Reading substitutions in an antibody Fv against an HMA domain

Target, an HMA domain-containing protein: MYEFNIQNMTCGHCKGTVEKAIKAADPAAVATVDLASKSATVETTLDPAIIGKAIQDAGYPVSYTTR

Starting Fv: VH: QVQLPESGPRLVKPSETLSLTCSVSGESISSSNAFWTWIRQHPGKGLEWIGNINSGGYTFYSPSLKTRLTISIDTSKNQFYLRLNSATAADTAVYYCARSGLTEISPSSNAYIMDVWGQGTTVTVSS VL: DIVMTQSPLSLPVTPGEPASISCRSSQSLLDSDGKTSLDWYLQKPGQSPQLLIYLASNRASGVPDRFSGSGSGTYFTLKISRVEAEDVGVYYCMQSSTDYDTFGQGTKVEIK

Modelled complex:
């Protein structure tokens, strides 16, 4: 499980874009995206760098840690 | 200064595809942190949000139009597009494009605001 | 879908007097980060819409301070403290709290 810290995610469309990006990168992932903390918690079997790149390519600067 | 002229055919036949272009000037569509938006206004009526797209190609559509609607972006031409399939007379309207840009509202807070609008283009769907 | 309901739909005004327009949403517009995604627009006769108020209460650049917005949750108000002739047009509220945006029906403000 990884926690992604996502910059500029300030609106419903932003949250929706991040959700779509994560699902496109890993359809099997379980993700919770939160506007208040500007974060996503993602359970994935993929390298978290792949998820991070998808979020960044969607327009959102991102970092992650293991939870 | 950002400008958003709309263009495309002013007359569309029923059952054909309504296609419009928004040309963005004064700002790069690929380098801006924005949602590029289509809105329409039927004769004598209020505003209706159609949908949007960001530079990454992520789209959101009005639930009432979703099944007929495609919004796309070409960052090399600095343009985004509206396609509405199976046009009917009910699609007759003035069509606007608009920009929702990420704006700092305080030192620690940003918001997307729709602060730039095109001039609008009238499309008539008629035989 | 979120429905936005404006009241009144027509508002005849006298210059120099206050005006008030309400907007009600079918669901709360309060986002999880504490922001309220409710904006106000004015469409003057023959013009494109222009932004007046964003996030319920913030005036957009260049908007006179006679315009103010307030409200939270499901009920919102736009006030004009002293109406001027240039304020005529149709006022719209819009929600952007979900994956799609919704406009209210509009309130036509005109000089009586």
């Amino acid at each position: 499980m990884y926690e992604f810290n996502i910059q500029n995610m300030t609106c419903g469309h932003c949250k929706g874009t991040v959700e779509k990006a994560i699902k496109a990168a890993d359809p099997a992932a379980v993700a919770t995206v939160d506007l208040a903390s500007k974060s996503a918690t993602v359970e994935t079997t993929l390298d978290p760098a792949i998820i991070g790149k998808a979020i960044q390519d969607a327009g959102y600067p991102v970092s992650y840690t293991t939870r | 200064q950002v400008q958003l002229p709309e263009s495309g055919p002013r007359l569309v036949k029923p059952s054909e595809t309504l296609s419009l272009t928004c040309s963005v000037s004064g700002e790069s569509i690929s380098s801006s942190n924005a949602f590029w938006t289509w809105i329409r206004q039927h004769p004598g009526k209020g505003l209706e949000w159609i949908g949007n797209i960001n530079s990454g190609g992520y789209t959101f559509y009005s639930p009432s139009l979703k099944t007929r609607l495609t919004i796309s972006i070409d960052t090399s031409k600095n343009q985004f597009y509206l396609r509405l399939n199976s046009a009917t007379a009910a699609d007759t309207a003035v069509y606007y494009c608009a920009r929702s840009g990420l704006t700092e509202i305080s030192p620690s807070s940003n918001a997307y605001i729709m602060d730039v609008w095109g001039q609008g283009t009238t499309v008539t769907v008629s035989s | 879908d979120i429905v936005m309901t404006q009241s009144p739909l027509s508002l005849p005004v006298t210059p120099g007097e206050p005006a008030s327009i309400s907007c009600r949403s079918s669901q709360s517009l309060l986002d999880s980060d504490g922001k309220t995604s409710l904006d106000w627009y004015l469409q003057k006769p023959g013009q494109s819409p222009q932004l007046l108020i964003y996030l319920a209460s913030n005036r957009a650049s260049g908007v006179p301070d006679r315009f103010s917005g307030s409200g939270s949750g499901t009920y919102f108000t736009l006030k004009i403290s002293r109406v001027e002739a240039e304020d005529v047009g149709v006022y719209y509220c819009m929600q952007s709290s979900t994956d799609y945006d919704t406009f209210g029906q509009g309130t036509k403000v005109e000089i009586k």

The site centres on the target helix carrying Gly12, His13, Cys14, Thr17, Lys20 and Ala21. Around it lie loop residues Asn8, Thr10, Cys11, Leu35, Ala36 and Tyr60, strand residue Asp34, and helical Asp57 and Ala58.

Binder residues carry H: for the heavy chain or L: for the light chain, and unprefixed residues belong to the target. Numbering is sequential along each chain. Each candidate is built on and compared with the working design, the best so far. All structures and binding effects here are computed rather than measured, and may be mistaken.

Q: For binding to the target, is H:N33D + H:F60Y a predicted upgrade or downgrade?

A: A downgrade. H:Asn33 in CDR-H1 only grazes Asn8 and Gly59, while H:Phe60 in CDR-H2 lies against His13, Gly16, Thr17 and Lys20. The candidate yields no reliable bound structure, so neither the new charge nor the new hydroxyl can be singled out. The starting Fv remains the working design.

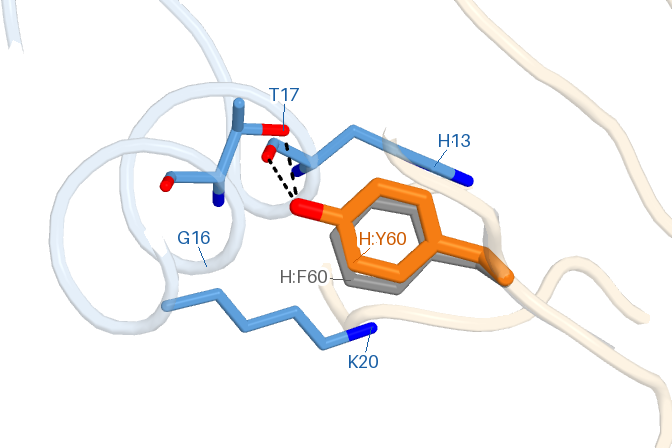
H:F60Y beside target His13, Gly16, Thr17 and Lys20, with the old side chain gray, the new one orange and target residues blue. Dashes in these pictures mark polar contacts in a single prediction; only those that persist from model to model count as bonds in the text.

Q: In which direction does L:D99P push predicted binding?

A: Downward. L:Asp99 in CDR-L3 makes a backbone hydrogen bond to His13. Proline removes a charge and restricts the backbone, which might disturb this loop, but the modelled complex is too uncertain to show it. Aspartate stays.

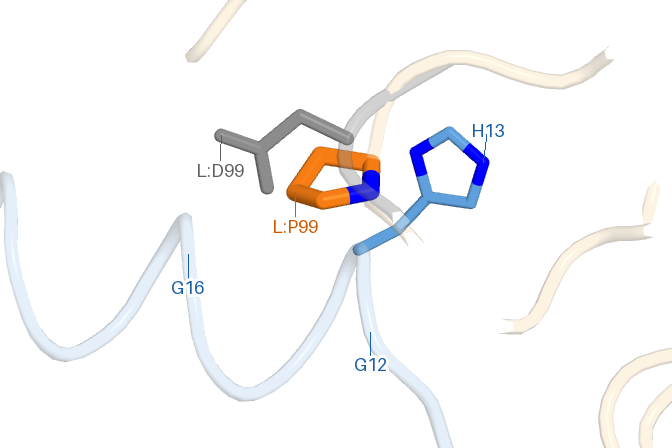
L:D99P near target Gly12, His13 and Gly16.

Q: Is complex formation predicted to be favoured or disfavoured by H:Y112F?

A: Neither; it is about unaffected. H:Tyr112 in CDR-H3 rests on Cys11 and Cys14, and phenylalanine keeps only Cys11. The hydrogen bond from H:Asn54 to the Ala58 backbone also goes, as does the contact of L:Asp33 with Leu35. The hydroxyl seems dispensable, but removing it gains nothing, so tyrosine stays.

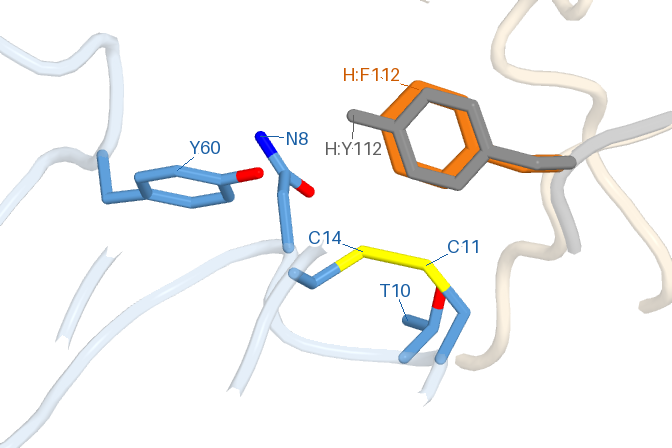
H:Y112F among target Asn8, Thr10, Cys11, Cys14 and Tyr60.

Q: Is the L:D33G variant expected to hold onto the target as well as before?

A: Yes, about as well. L:Asp33 in CDR-L1 sits against Leu35 and Ala36, whereas glycine merely brushes Ala36. Since the whole side chain can go at little cost, this packing probably contributes little. The working design is unchanged.

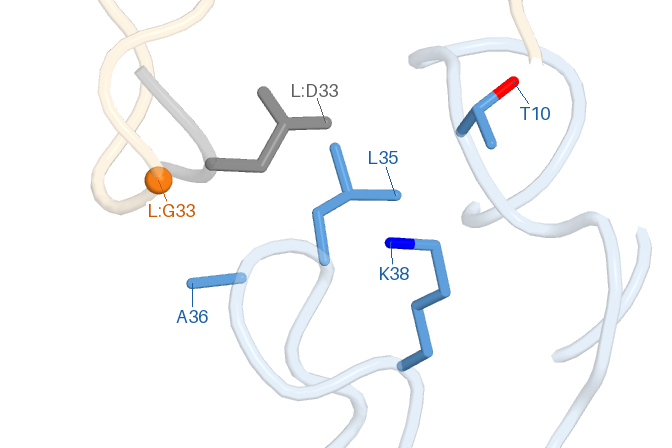
L:D33G near target Thr10, Leu35, Ala36 and Lys38.

Q: Can you tell me if H:F60D + H:N110E compromises predicted binding?

A: It doesn't; it strengthens it. H:Asp60 gives up the ring's broad coverage of the helix, but still touches His13, hydrogen bonds to it and forms a salt bridge with Lys20. A carboxylate suits this pair of a hydrogen bond donor and a positive charge. In CDR-H3, H:Asn110 skims Asn8 and Thr10, and glutamate skims only Thr10. Elsewhere H:Phe35 picks up Cys11, and L:Asp99 loses its backbone bond to His13.

The contacts point toward position 60, though this candidate alone cannot divide the credit. Both substitutions enter the working design.

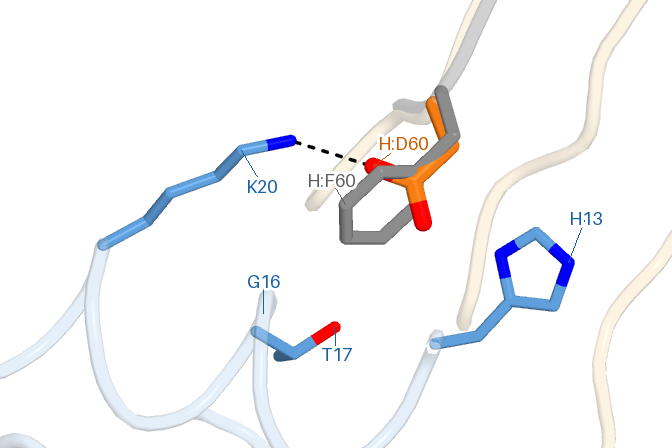
H:F60D beside target His13, Gly16, Thr17 and Lys20.

Q: Is the L:D33M variant an upgrade or a downgrade for predicted binding?

A: A downgrade. Aspartate and methionine both lean on Ala36, so the contacts do not explain the loss. Given that glycine was tolerated earlier, a long, greasy side chain may be more of a burden here than a missing charge. L:Asp33 stays.

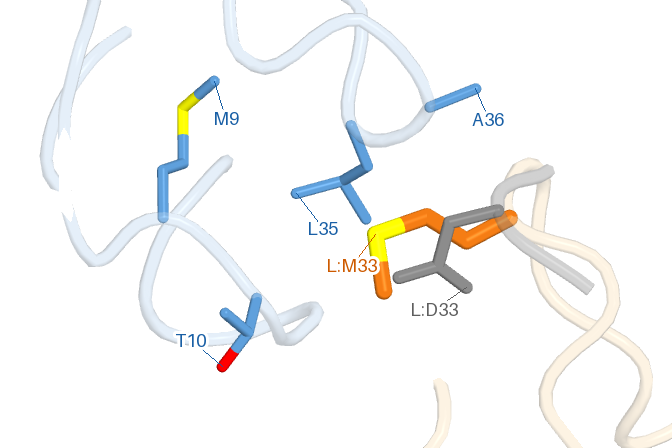
L:D33M near target Met9, Thr10, Leu35 and Ala36.

Q: Which way does H:E110Y + L:T98V move computed binding?

A: Downward. Tyrosine at H:110 hardly reaches Thr10, just like glutamate. Valine at L:98 in CDR-L3 stays as marginal to Gly12 and His13 as threonine. L:Asp33 even gains a salt bridge with Lys38. Both substitutions make their positions less polar without finding new packing, but the cause of the decline is unresolved, and neither is kept.

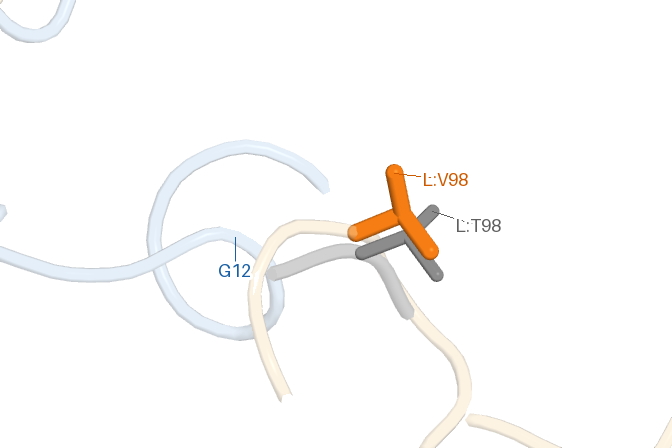
L:T98V near target Gly12.

Q: Does the prediction have H:G56A favouring or disfavouring complex formation?

A: Favouring it. H:Gly56 in CDR-H2 makes only glancing contact with Asp57, while alanine settles against Ala58. The added methyl group plausibly fills a small nonpolar gap, and may also steady the loop. H:Ala56 joins the working design.

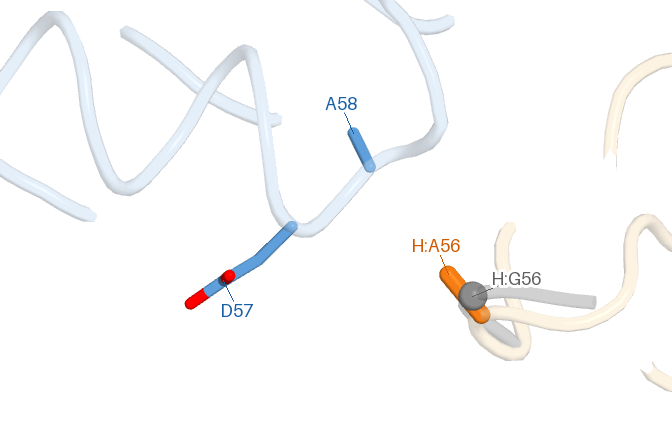
H:G56A beside target Asp57 and Ala58.

Q: Does the H:D60F variant, as modelled, still hold onto the target as well?

A: No, it holds on less well. The restored ring covers His13, Gly16 and Lys20 but cannot supply the hydrogen bond or the salt bridge. L:Asp99 regains its backbone bond to His13, and H:Phe35 loses Cys11. Because H:Glu110 remains in place, this reversal isolates the benefit of H:Asp60 and suggests that its polar pairing is worth more than aromatic coverage. Aspartate is retained.

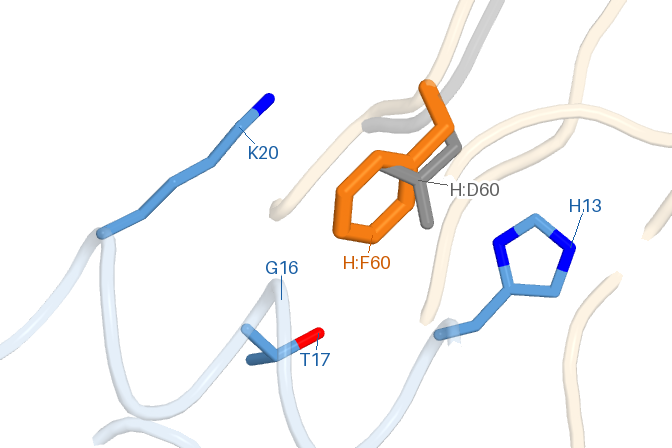
H:D60F against target His13, Gly16, Thr17 and Lys20.

Q: Is H:F35D predicted to compromise binding?

A: Yes, binding is compromised. H:Phe35 in CDR-H1 nestles against Cys11, His13 and Cys14, but aspartate scarcely reaches His13. H:Tyr112 also shifts from Cys14 to His13. This patch apparently wants a broad nonpolar surface, so the residue that suits H:60 does not transfer. Phenylalanine stays.

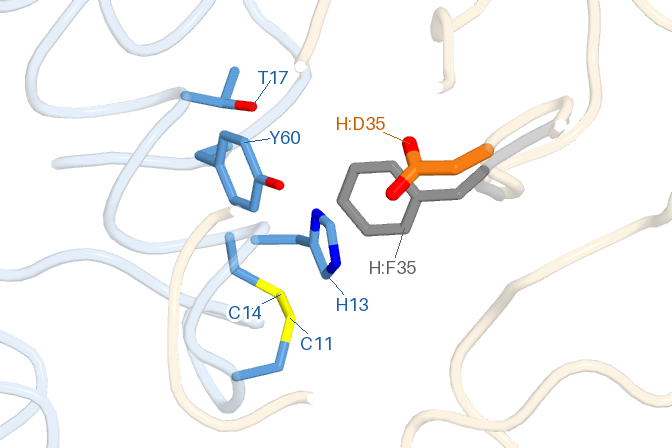
H:F35D among target Cys11, His13, Cys14, Thr17 and Tyr60.

Q: For predicted binding, is H:D60Y an upgrade or a downgrade?

A: A large downgrade. Tyrosine touches His13 and hydrogen bonds to Thr17 and to the backbone of both residues. H:Asn52 and the backbones of L:Thr98 and L:Asp99 also gain bonds to His13. However, the Lys20 salt bridge disappears, L:Asp101 loses its bond to His13, and H:Phe35 comes off both cysteines.

The new hydrogen bonds evidently do not repay these losses. Both aromatic residues fall short of aspartate, consistent with a need for a compact negative side chain, and H:Asp60 remains.

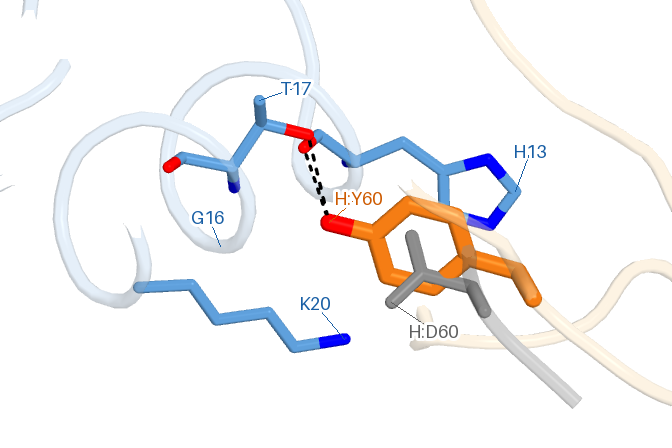
H:D60Y beside target His13, Gly16, Thr17 and Lys20.

Q: In which direction is H:L102I expected to push binding?

A: Nowhere; it stays roughly put. H:Leu102 in CDR-H3 lies against Asn8, while isoleucine only grazes it, and H:Phe35 loses Cys11. Neither contact appears to matter much. Leucine stays in the working design.

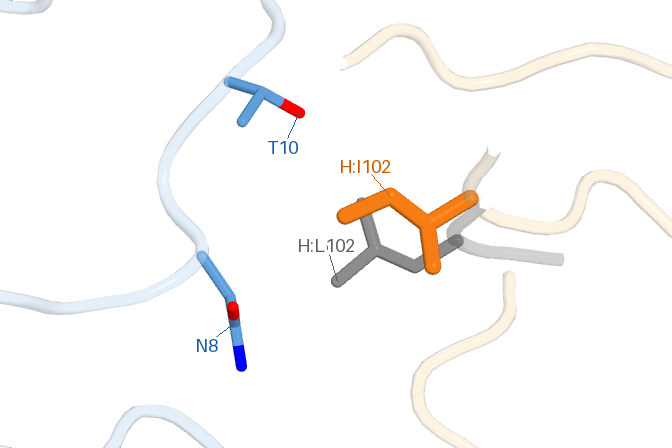
H:L102I near target Asn8 and Thr10.

Q: On the present working design, is modelled complex formation favoured or disfavoured by L:D99P?

A: Strongly disfavoured. L:Asp99 now only skirts Gly12 and His13, and proline actually gains a backbone hydrogen bond to His13, so the contacts do not account for the drop. Proline fares poorly in both backgrounds, perhaps because CDR-L3 depends on aspartate for its shape or charge. It is again discarded.

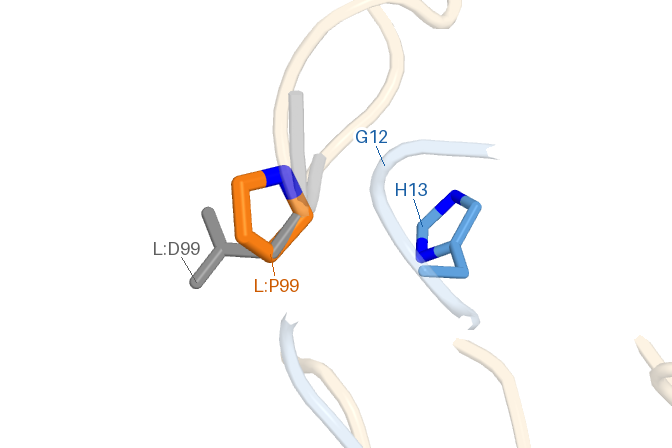
L:D99P near target Gly12 and His13.

Q: Is the H:L102P variant predicted to hold onto the target as well as before?

A: Yes, and even better. Proline gives up leucine's contact with Asn8 and has no lasting target contact of its own. H:Asn52 gains a hydrogen bond to His13, while H:Phe35 loses Cys11. The benefit is presumably indirect, with proline perhaps holding CDR-H3 in a useful shape. That would fit isoleucine, which loosens the Asn8 contact without such a restraint and changes little. H:Pro102 is carried forward.

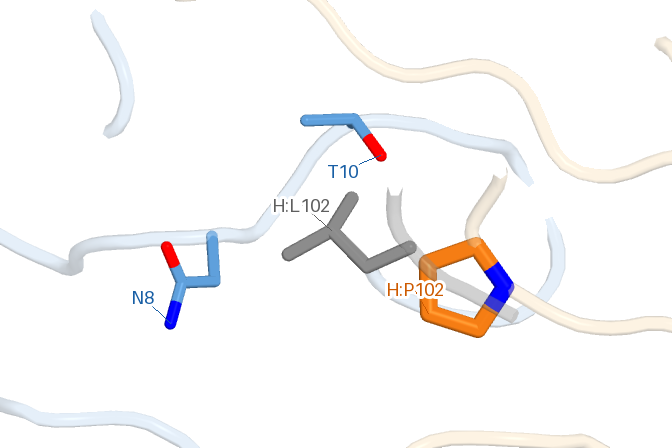
H:L102P near target Asn8 and Thr10.

Q: Can you tell me whether H:F35T compromises computed binding?

A: Yes, severely. The ring's packing on His13 and Cys14 vanishes, and threonine finds no stable contact. H:Glu110 moves against Thr10 without making up for it. As with aspartate, a short polar side chain seems unable to cover this patch. H:Phe35 stays.

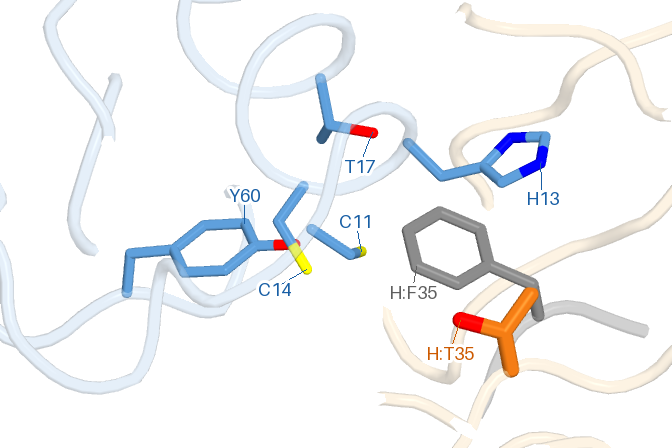
H:F35T among target Cys11, His13, Cys14, Thr17 and Tyr60.

Q: Does L:D99S count as a predicted upgrade or downgrade?

A: A downgrade. L:Asp99 sits at the fringe of Gly12, His13 and Lys20. Serine makes a backbone hydrogen bond to His13, yet, as with proline, that brings no overall gain. Losing a negative charge near Lys20 could contribute, although no salt bridge is seen. Aspartate is kept.

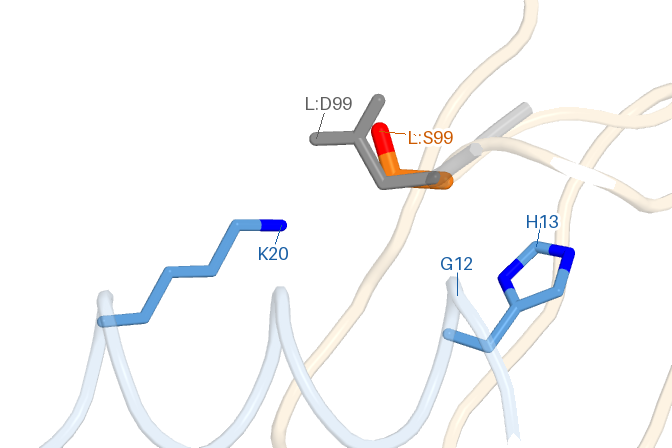
L:D99S near target Gly12, His13 and Lys20.

Q: In which direction does H:E110D + L:D99E move predicted binding?

A: Downward. Both charges are preserved, and marginal contacts become backbone hydrogen bonds, from H:Asp110 to Thr10 and from L:Glu99 to His13. These gains leave the decline unexplained. Side-chain length may matter at either position, but the effects cannot be separated, and neither substitution is adopted.

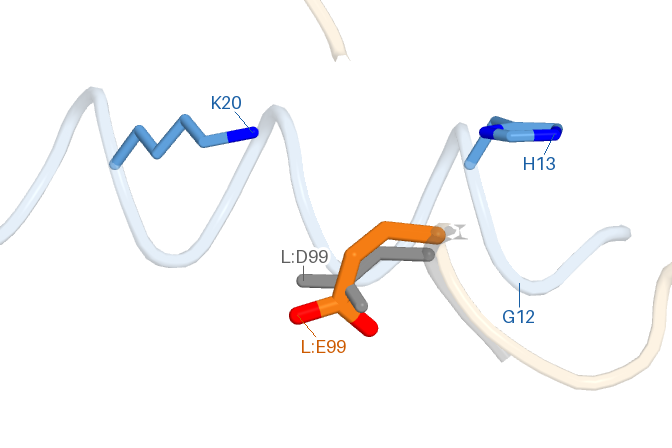
L:D99E near target Gly12, His13 and Lys20.

The best design overall carries H:G56A + H:F60D + H:L102P + H:N110E. It is predicted to bind far better than the starting Fv, with moderate confidence in the modelled interface.

Final Fv: VH: QVQLPESGPRLVKPSETLSLTCSVSGESISSSNAFWTWIRQHPGKGLEWIGNINSAGYTDYSPSLKTRLTISIDTSKNQFYLRLNSATAADTAVYYCARSGPTEISPSSEAYIMDVWGQGTTVTVSS VL: DIVMTQSPLSLPVTPGEPASISCRSSQSLLDSDGKTSLDWYLQKPGQSPQLLIYLASNRASGVPDRFSGSGSGTYFTLKISRVEAEDVGVYYCMQSSTDYDTFGQGTKVEIK

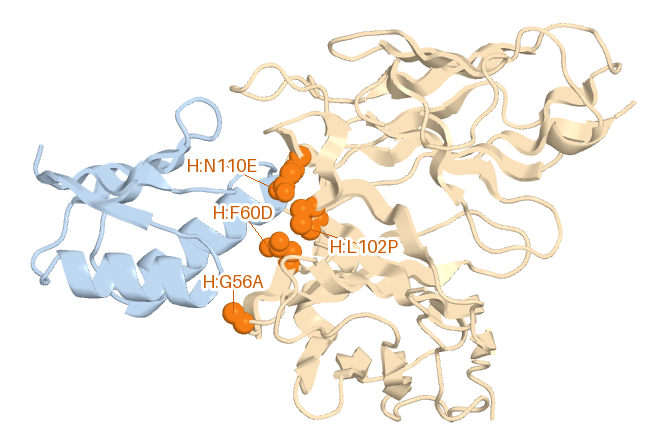
The whole final complex, with the target pale blue, the binder pale orange and side chains that differ from the start as orange spheres.

The predictions favour a binder organised around His13 and Lys20. They call for a short acidic side chain at H:60 to engage both, and a large nonpolar ring at H:35 to cover His13 and Cys14. H:Asn52 and L:Asp101 add hydrogen bonds to His13, and framework H:Trp49 rests against it. H:Tyr58 spans Thr17, Lys20, Ala21 and Ala58, while H:Asn54 bonds to the Ala58 backbone and the H:Thr59 backbone to Lys20. These supporting residues are never varied, so their preferences are unknown.

Toward the edges, the predictions favour a small methyl group at H:56 against Ala58, proline at H:102 and aspartate at L:99. Either tyrosine or phenylalanine serves at H:112 beside Cys11, and the separate value of H:Glu110 is unsettled. They argue against aromatics at H:60, short polar residues at H:35, methionine at L:33, and proline or serine at L:99. They also warn against choosing a substitution for an extra hydrogen bond alone, since several candidates gain one to His13 and are still expected to bind less well.